Researcher: The target is a protein containing a translation elongation factor EFTu-like domain, and this sequence may be just one domain of it: MEEVSPAEEGKLIGKVTHYFSNIGVAVIELSDTLKVGDTIRIVGGETDFNQVVESMEVEHQKVKEAKSGDSVGLKVSQKVRDGYKAYKL

The starting minibinder has 73 residues: SKKKLIKKFHKLLKESPEAFVKNFESLSKRLKKMLKNGEEDDEDDEDDNADTYYFQLFQYKLIYKKLKKKLQQ

Backbone model:
């Protein structure tokens, strides 16, 4: 039962622009609002996973909310690559 | 040292956006050179891997681009 409904697809909120593999940090350039506690879905290539945003940084500061135009750094549970899409569920 | 350079980025930014923009390129080149040469402040420290410094530099570069654009207006 692997059905993904349109309502569970989420809203596009950004794209991965960089990944620091040795520390597991992805940089996501936002096109919409993201908050600590949101669940995001990262999709690209064969990668498709969900995770909760437990913390994020913008301009070297931990923030609880980030907006369109911000580049957020956050730890991700799986390897990602530039161009992957991020959705808020 | 790499840690001292990161502290200098932070200090300059707090003191003056103009000073940060003026010095960014030279400090960035110095840090990148240290990282390429494999220079170690403390190679046993897990937080002292190169990606930690590249991530911090990346974030300062984003700030630099914003401030440079603002100061050109």
């Amino acid at each position: 039962m692997e059905e993904v409904s349109p309502a569970e697809e989420g809203k596009l909120i950004g794209k991965v622009t960089h990944y620091f593999s040795n520390i597991g940090v992805a940089v996501i350039e936002l096109s919409d609002t993201l908050k600590v506690g949101d669940t995001i879905r990262i999709v690209g290539g064969e990668t498709d996973f969900n995770q909760v945003v437990e913390s994020m940084e913008v301009e070297h500061q931990k923030v609880k909310e980030a907006k369109s135009g911000d580049s957020v750094g956050l730890k991700v549970s799986q390897k990602v690559r530039d161009g992957y899409k991020a959705y808020k569920l | 040292s790499k840690k001292k350079l990161i502290k200098k980025f932070h200090k300059l930014l707090k003191e003056s956006p103009e000073a940060f923009v003026k010095n960014f390129e030279s400090l960035s080149k110095r840090l990148k050179k240290m990282l390429k040469n494999g220079e170690e402040d403390d190679e046993d420290d897990e937080d002292d891997n190169a990606d930690t410094y590249y991530f911090q530099l990346f974030q300062y570069k984003l700030i630099y681009k914003k401030l440079k654009k603002k100061l050109q207006q």

Where does it sit on the target?

Modeller: Its third helix lies across strands carrying target H18, F20, V25, V27, E57, S71 and G73, and meets the target loops S21 to I23 and V58 to H60. Every structure and effect here comes from computational prediction, not measurement.

Researcher: Does binding survive the binder substitution Q59→S intact?

Modeller: No, it is predicted to weaken. Binder Q59, in helix 3, hydrogen-bonds to target E57 and the backbone of target H60, and rests against that histidine. Serine is probably too short to do the same, though the variant cannot be placed reliably.

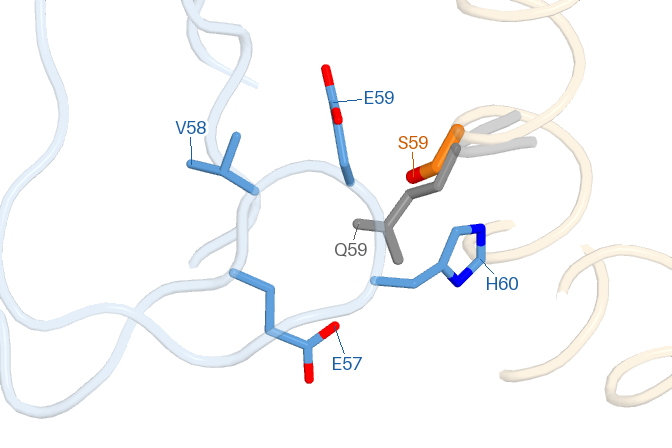
Q59→S, with the old side chain gray, the new one orange, and target E57, V58, E59 and H60 blue. The close-ups each come from a single predicted structure, whose polar contacts are dashed; the text counts only contacts that most of the models share.

Researcher: Tell me if K8→E compromises binding.

Modeller: No, predicted binding is intact. Neither side chain at this helix 1 position keeps contact with the target, which may be why reversing the charge matters little.

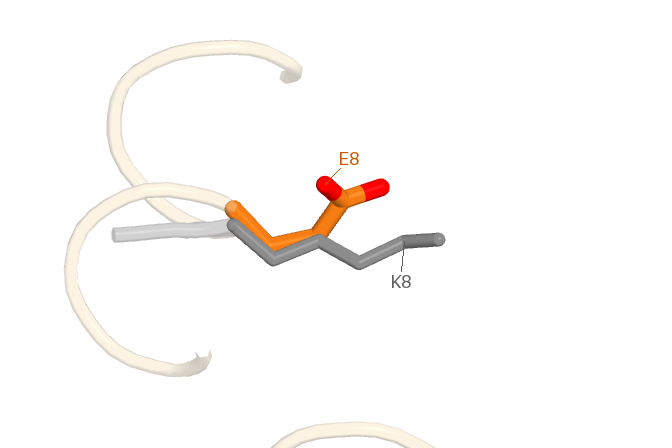
K8→E, with no target residue close enough to draw.

Researcher: Is L62→Y expected to increase the binder's affinity for the target?

Modeller: No; a decrease is expected. Binder L62, in helix 3, only grazes target S71, yet with tyrosine there is no dependable bound arrangement. The larger ring may not fit.

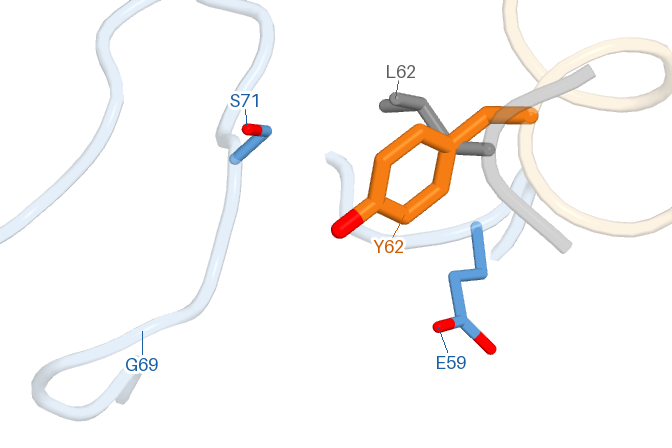
L62→Y beside target E59, G69 and S71.

Researcher: Does binding survive K14→E?

Modeller: Yes, it is modelled as intact. This is another charge reversal in helix 1, with no lasting target contact before or after.

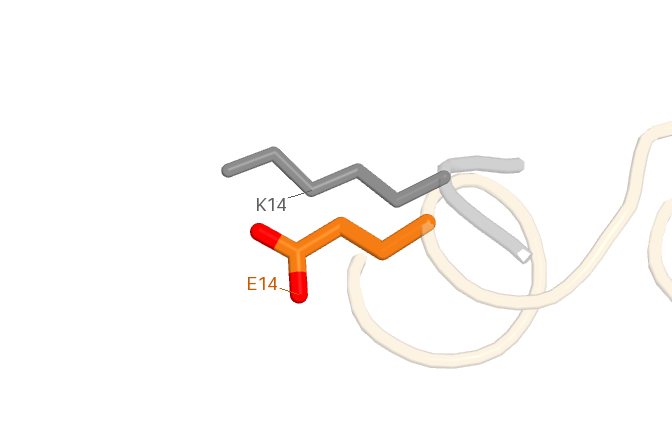
K14→E, with no target residue within drawing range.

Researcher: Tell me if Q59→N compromises binding.

Modeller: Yes, predicted binding suffers. Asparagine keeps the amide but is one carbon shorter, and the binder's placement becomes uncertain. Bridging target E57 and H60 seems to require glutamine's reach.

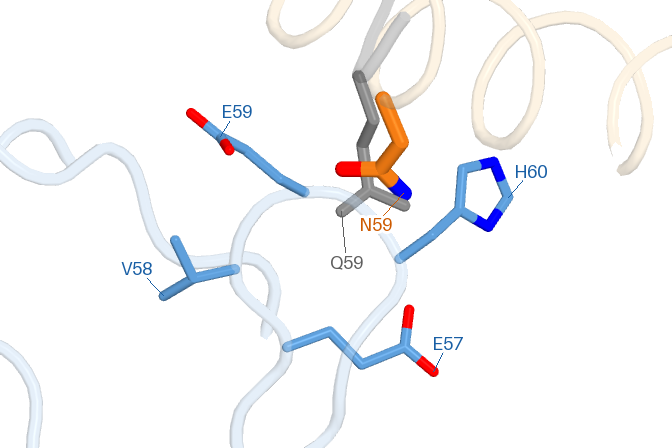
Q59→N beside target E57, V58, E59 and H60.

Researcher: Is K66→R expected to increase affinity?

Modeller: No; no change is expected. Both side chains form a salt bridge from helix 3 to target E59, so either positive group appears to serve. The starting sequence remains the working design.

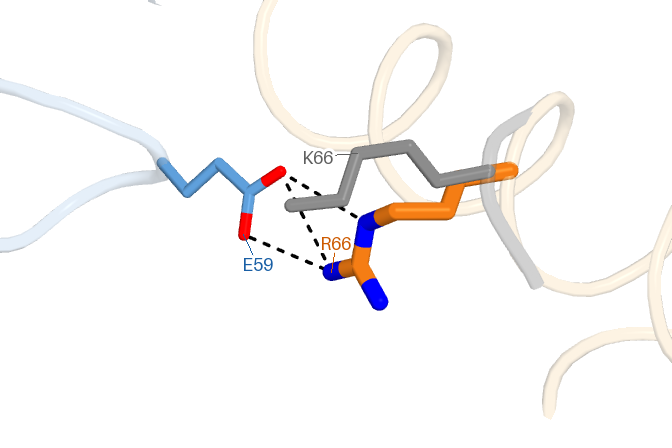
K66→R beside target E59.

Researcher: Does binding survive F58→W intact?

Modeller: No, it weakens in the prediction. Binder F58, in helix 3, nestles against target H18, F20 and V27. The tryptophan variant has no reliable placement, suggesting that this patch suits a single ring better than a bulkier double one.

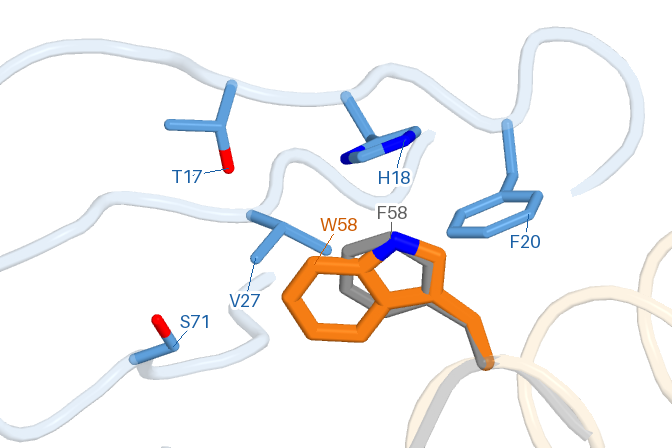
F58→W among target H18, F20, V27 and S71.

Researcher: Tell me if D48→V compromises binding.

Modeller: It doesn't; it is predicted to strengthen it. Neither residue at this loop position holds a target contact. Elsewhere, binder D51 gains a hydrogen bond to target N22, while binder F55 loses contact with target I23. Removing a charge from a very acidic loop may settle the start of helix 3, but the contacts leave the cause open. V48 joins the working design.

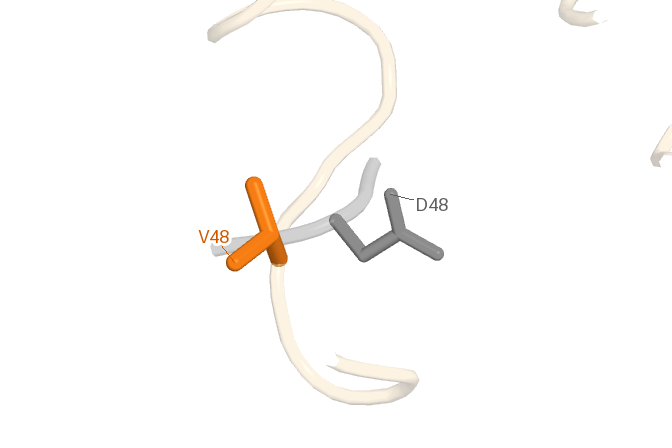
D48→V, with no target residue near enough to show.

Researcher: Is Y60→F expected to increase affinity?

Modeller: Yes, an increase is expected. Both rings lie against target H60 from helix 3, so the hydroxyl looks dispensable. Binder H10 now also meets that histidine, while binder Q56 loses touch with it. This rearranged packing may explain the gain, and F60 is kept.

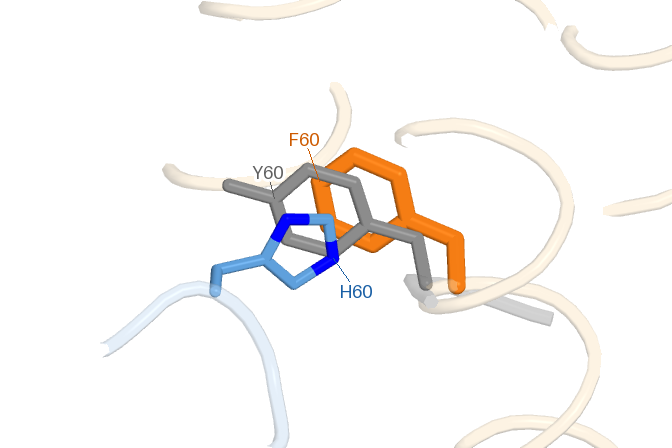
Y60→F beside target H60.

Researcher: Does binding survive H10→E intact?

Modeller: Yes, and it is predicted to improve. Binder H10, in helix 1, simply leans on target H60; glutamate keeps that contact and adds a hydrogen bond. A carboxylate is a good acceptor for a histidine ring's NH, which plausibly helps. Binder Q56 also returns to target H60, while binder Q59 loses a hydrogen bond to the backbone of target E59. The working design now carries E10, V48 and F60.

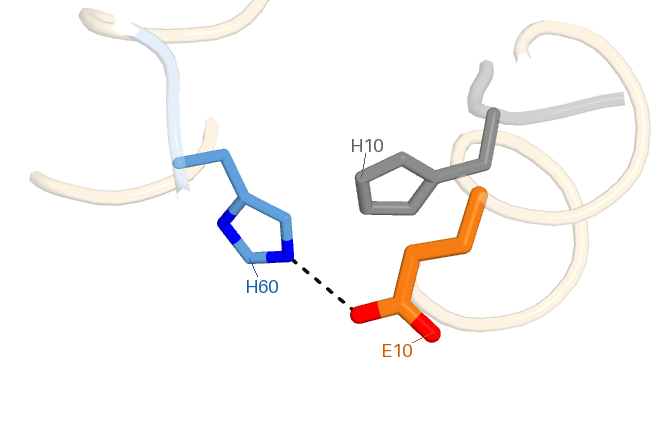
H10→E beside target H60.

Researcher: Tell me if Y54→I compromises binding.

Modeller: Yes, computed binding is compromised. Both residues touch target F20 from helix 3, so the contacts alone don't explain it. Short, branched isoleucine may cover that ring less well.

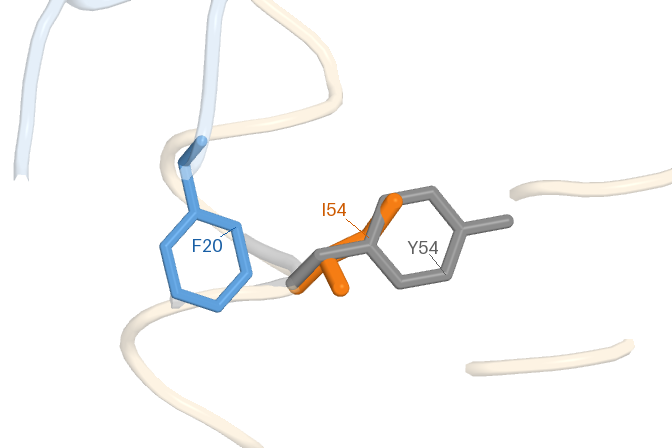
Y54→I beside target F20.

Researcher: Is N49→D expected to increase affinity?

Modeller: No; it is expected to stay about the same. Binder N49, in the loop, rests on target I23. Aspartate touches target N22 as well, but binder D51 loses a hydrogen bond to that residue. The changes may offset each other, and N49 stays.

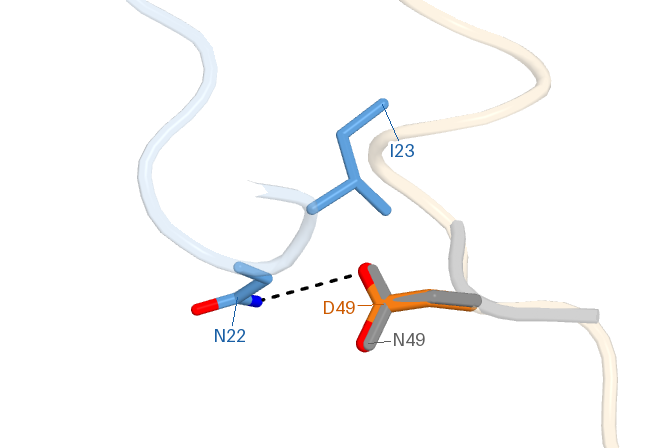
N49→D beside target N22 and I23.

Researcher: Does binding survive E40→D?

Modeller: Yes, predicted binding is intact. The substitution shortens a loop side chain and preserves its charge, and neither version steadily engages the target. It is not carried forward.

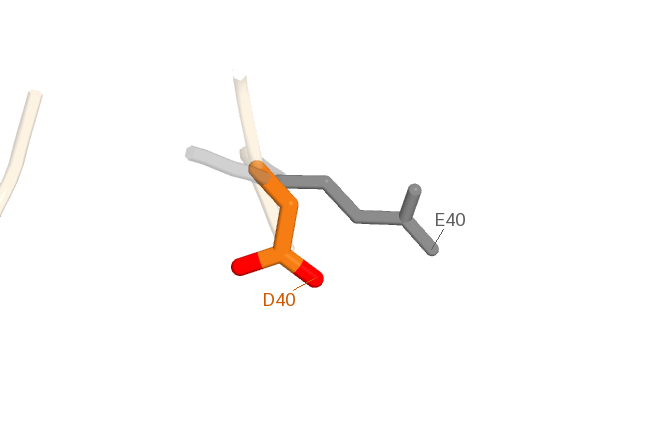
E40→D, with no target residue close enough to appear.

Researcher: Tell me if T52→F compromises binding.

Modeller: No, modelled binding holds at about the same level. Either residue only brushes target I23 from helix 3. Binder F55 gains contact with target E57, and binder Q56 gains hydrogen bonds to target E57 and H60. These extra contacts bring no evident benefit, so T52 remains.

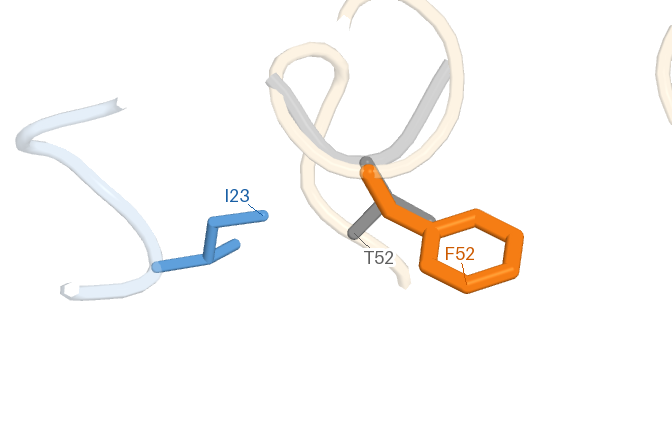
T52→F beside target I23.

Researcher: Is D51→Y expected to increase affinity?

Modeller: No; a large decrease is expected. Binder D51, in helix 3, fits against target F20, N22 and I23. It hydrogen-bonds to the backbone of target S21 and N22, with a further bond to N22. A compact carboxylate suits a loop's NH groups, and bulky tyrosine probably cannot reproduce that fit. No trustworthy bound arrangement emerges.

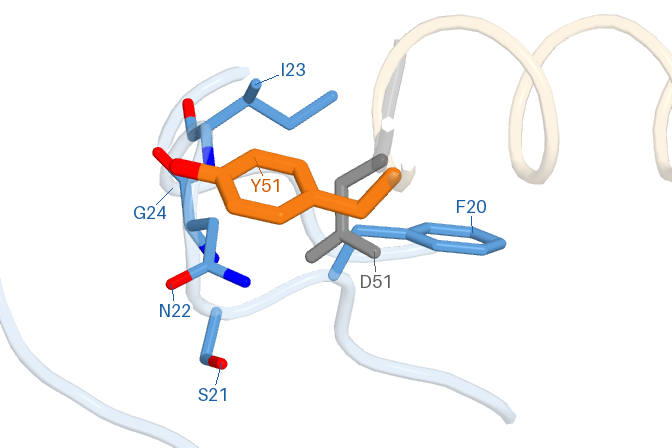
D51→Y, laid onto the earlier design's pose, beside target F20, S21, N22 and I23.

Researcher: Does binding survive Y54→R intact?

Modeller: Yes, it is predicted to be about unchanged. Arginine lies against target F20, as tyrosine does. Its long chain and flat, charged tip can both suit an aromatic ring, perhaps giving coverage that isoleucine lacks. The working design keeps Y54.

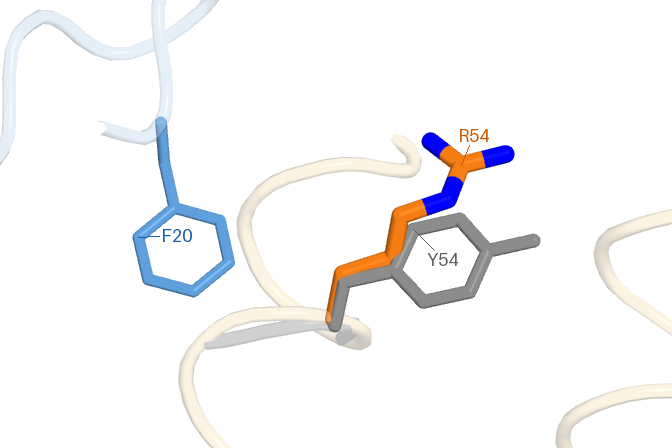
Y54→R beside target F20.

Researcher: Tell me if Q59→V compromises binding.

Modeller: Yes, predicted binding falls sharply. In the working design, binder Q59 hydrogen-bonds to target E57 and rests against target H60. Valine touches target E59 and H60, but its nonpolar side chain cannot make that hydrogen bond, a likely reason for the loss.

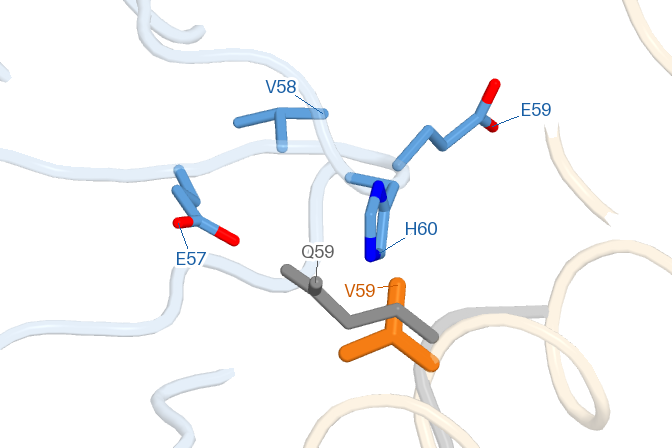
Q59→V beside target E57, V58, E59 and H60.

Researcher: Is Q59→R expected to increase affinity?

Modeller: No; a steep decrease is expected. Arginine could in principle pair with target E57, glutamine's partner, but the variant cannot be positioned with confidence. Size and hydrogen-bond geometry seem to matter more here than complementary charge.

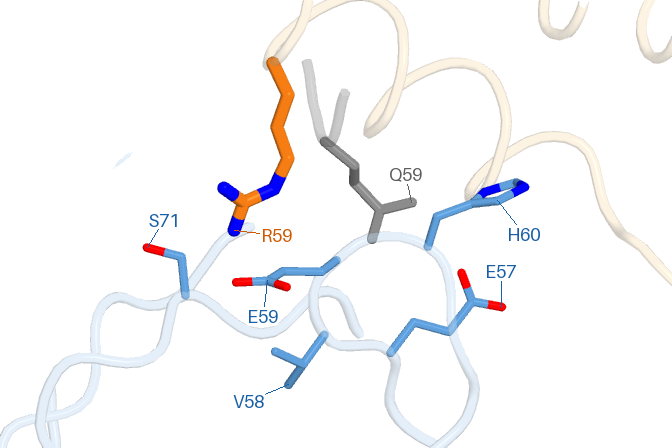
Q59→R beside target E57, E59, H60 and S71.

Researcher: Which design comes out best overall?

Modeller: The one carrying D48→V, Y60→F and H10→E. Its predicted binding is far better than the starting design's, and its interface is modelled with confidence. Its sequence is: SKKKLIKKFEKLLKESPEAFVKNFESLSKRLKKMLKNGEEDDEDDEDVNADTYYFQLFQFKLIYKKLKKKLQQ

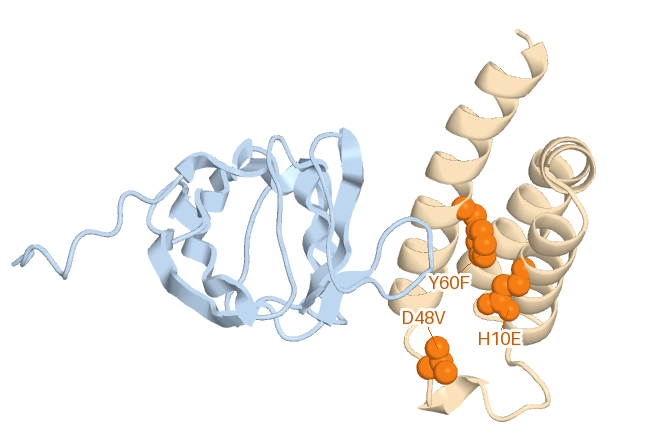
The final complex, with the target pale blue, the binder pale orange, and the substituted side chains E10, V48 and F60 as orange spheres.

Researcher: What does this target want from a binder?

Modeller: The predictions favor a helix with an aromatic centre between two closely fitted polar anchors. Binder D51 holds the target loop at S21 and N22, and binder Q59 reaches target E57 and H60. Between them, binder F55 and F58 cover the patch around target F20 and V27, although no variant tests F55. Binder position 54 accepts tyrosine or arginine against target F20.

Around target H60, they favor phenylalanine at binder position 60 and glutamate at 10. Target E59 takes packing from binder I63, also untested, and a salt bridge from either lysine or arginine at 66. In the binder's loop, valine is preferred to aspartate at 48, apparently through an indirect effect.

The predictions argue against larger aromatic side chains at binder positions 51, 58 and 62, and against isoleucine at 54. They also disfavor every replacement tried for binder Q59, whether shorter, nonpolar or positively charged.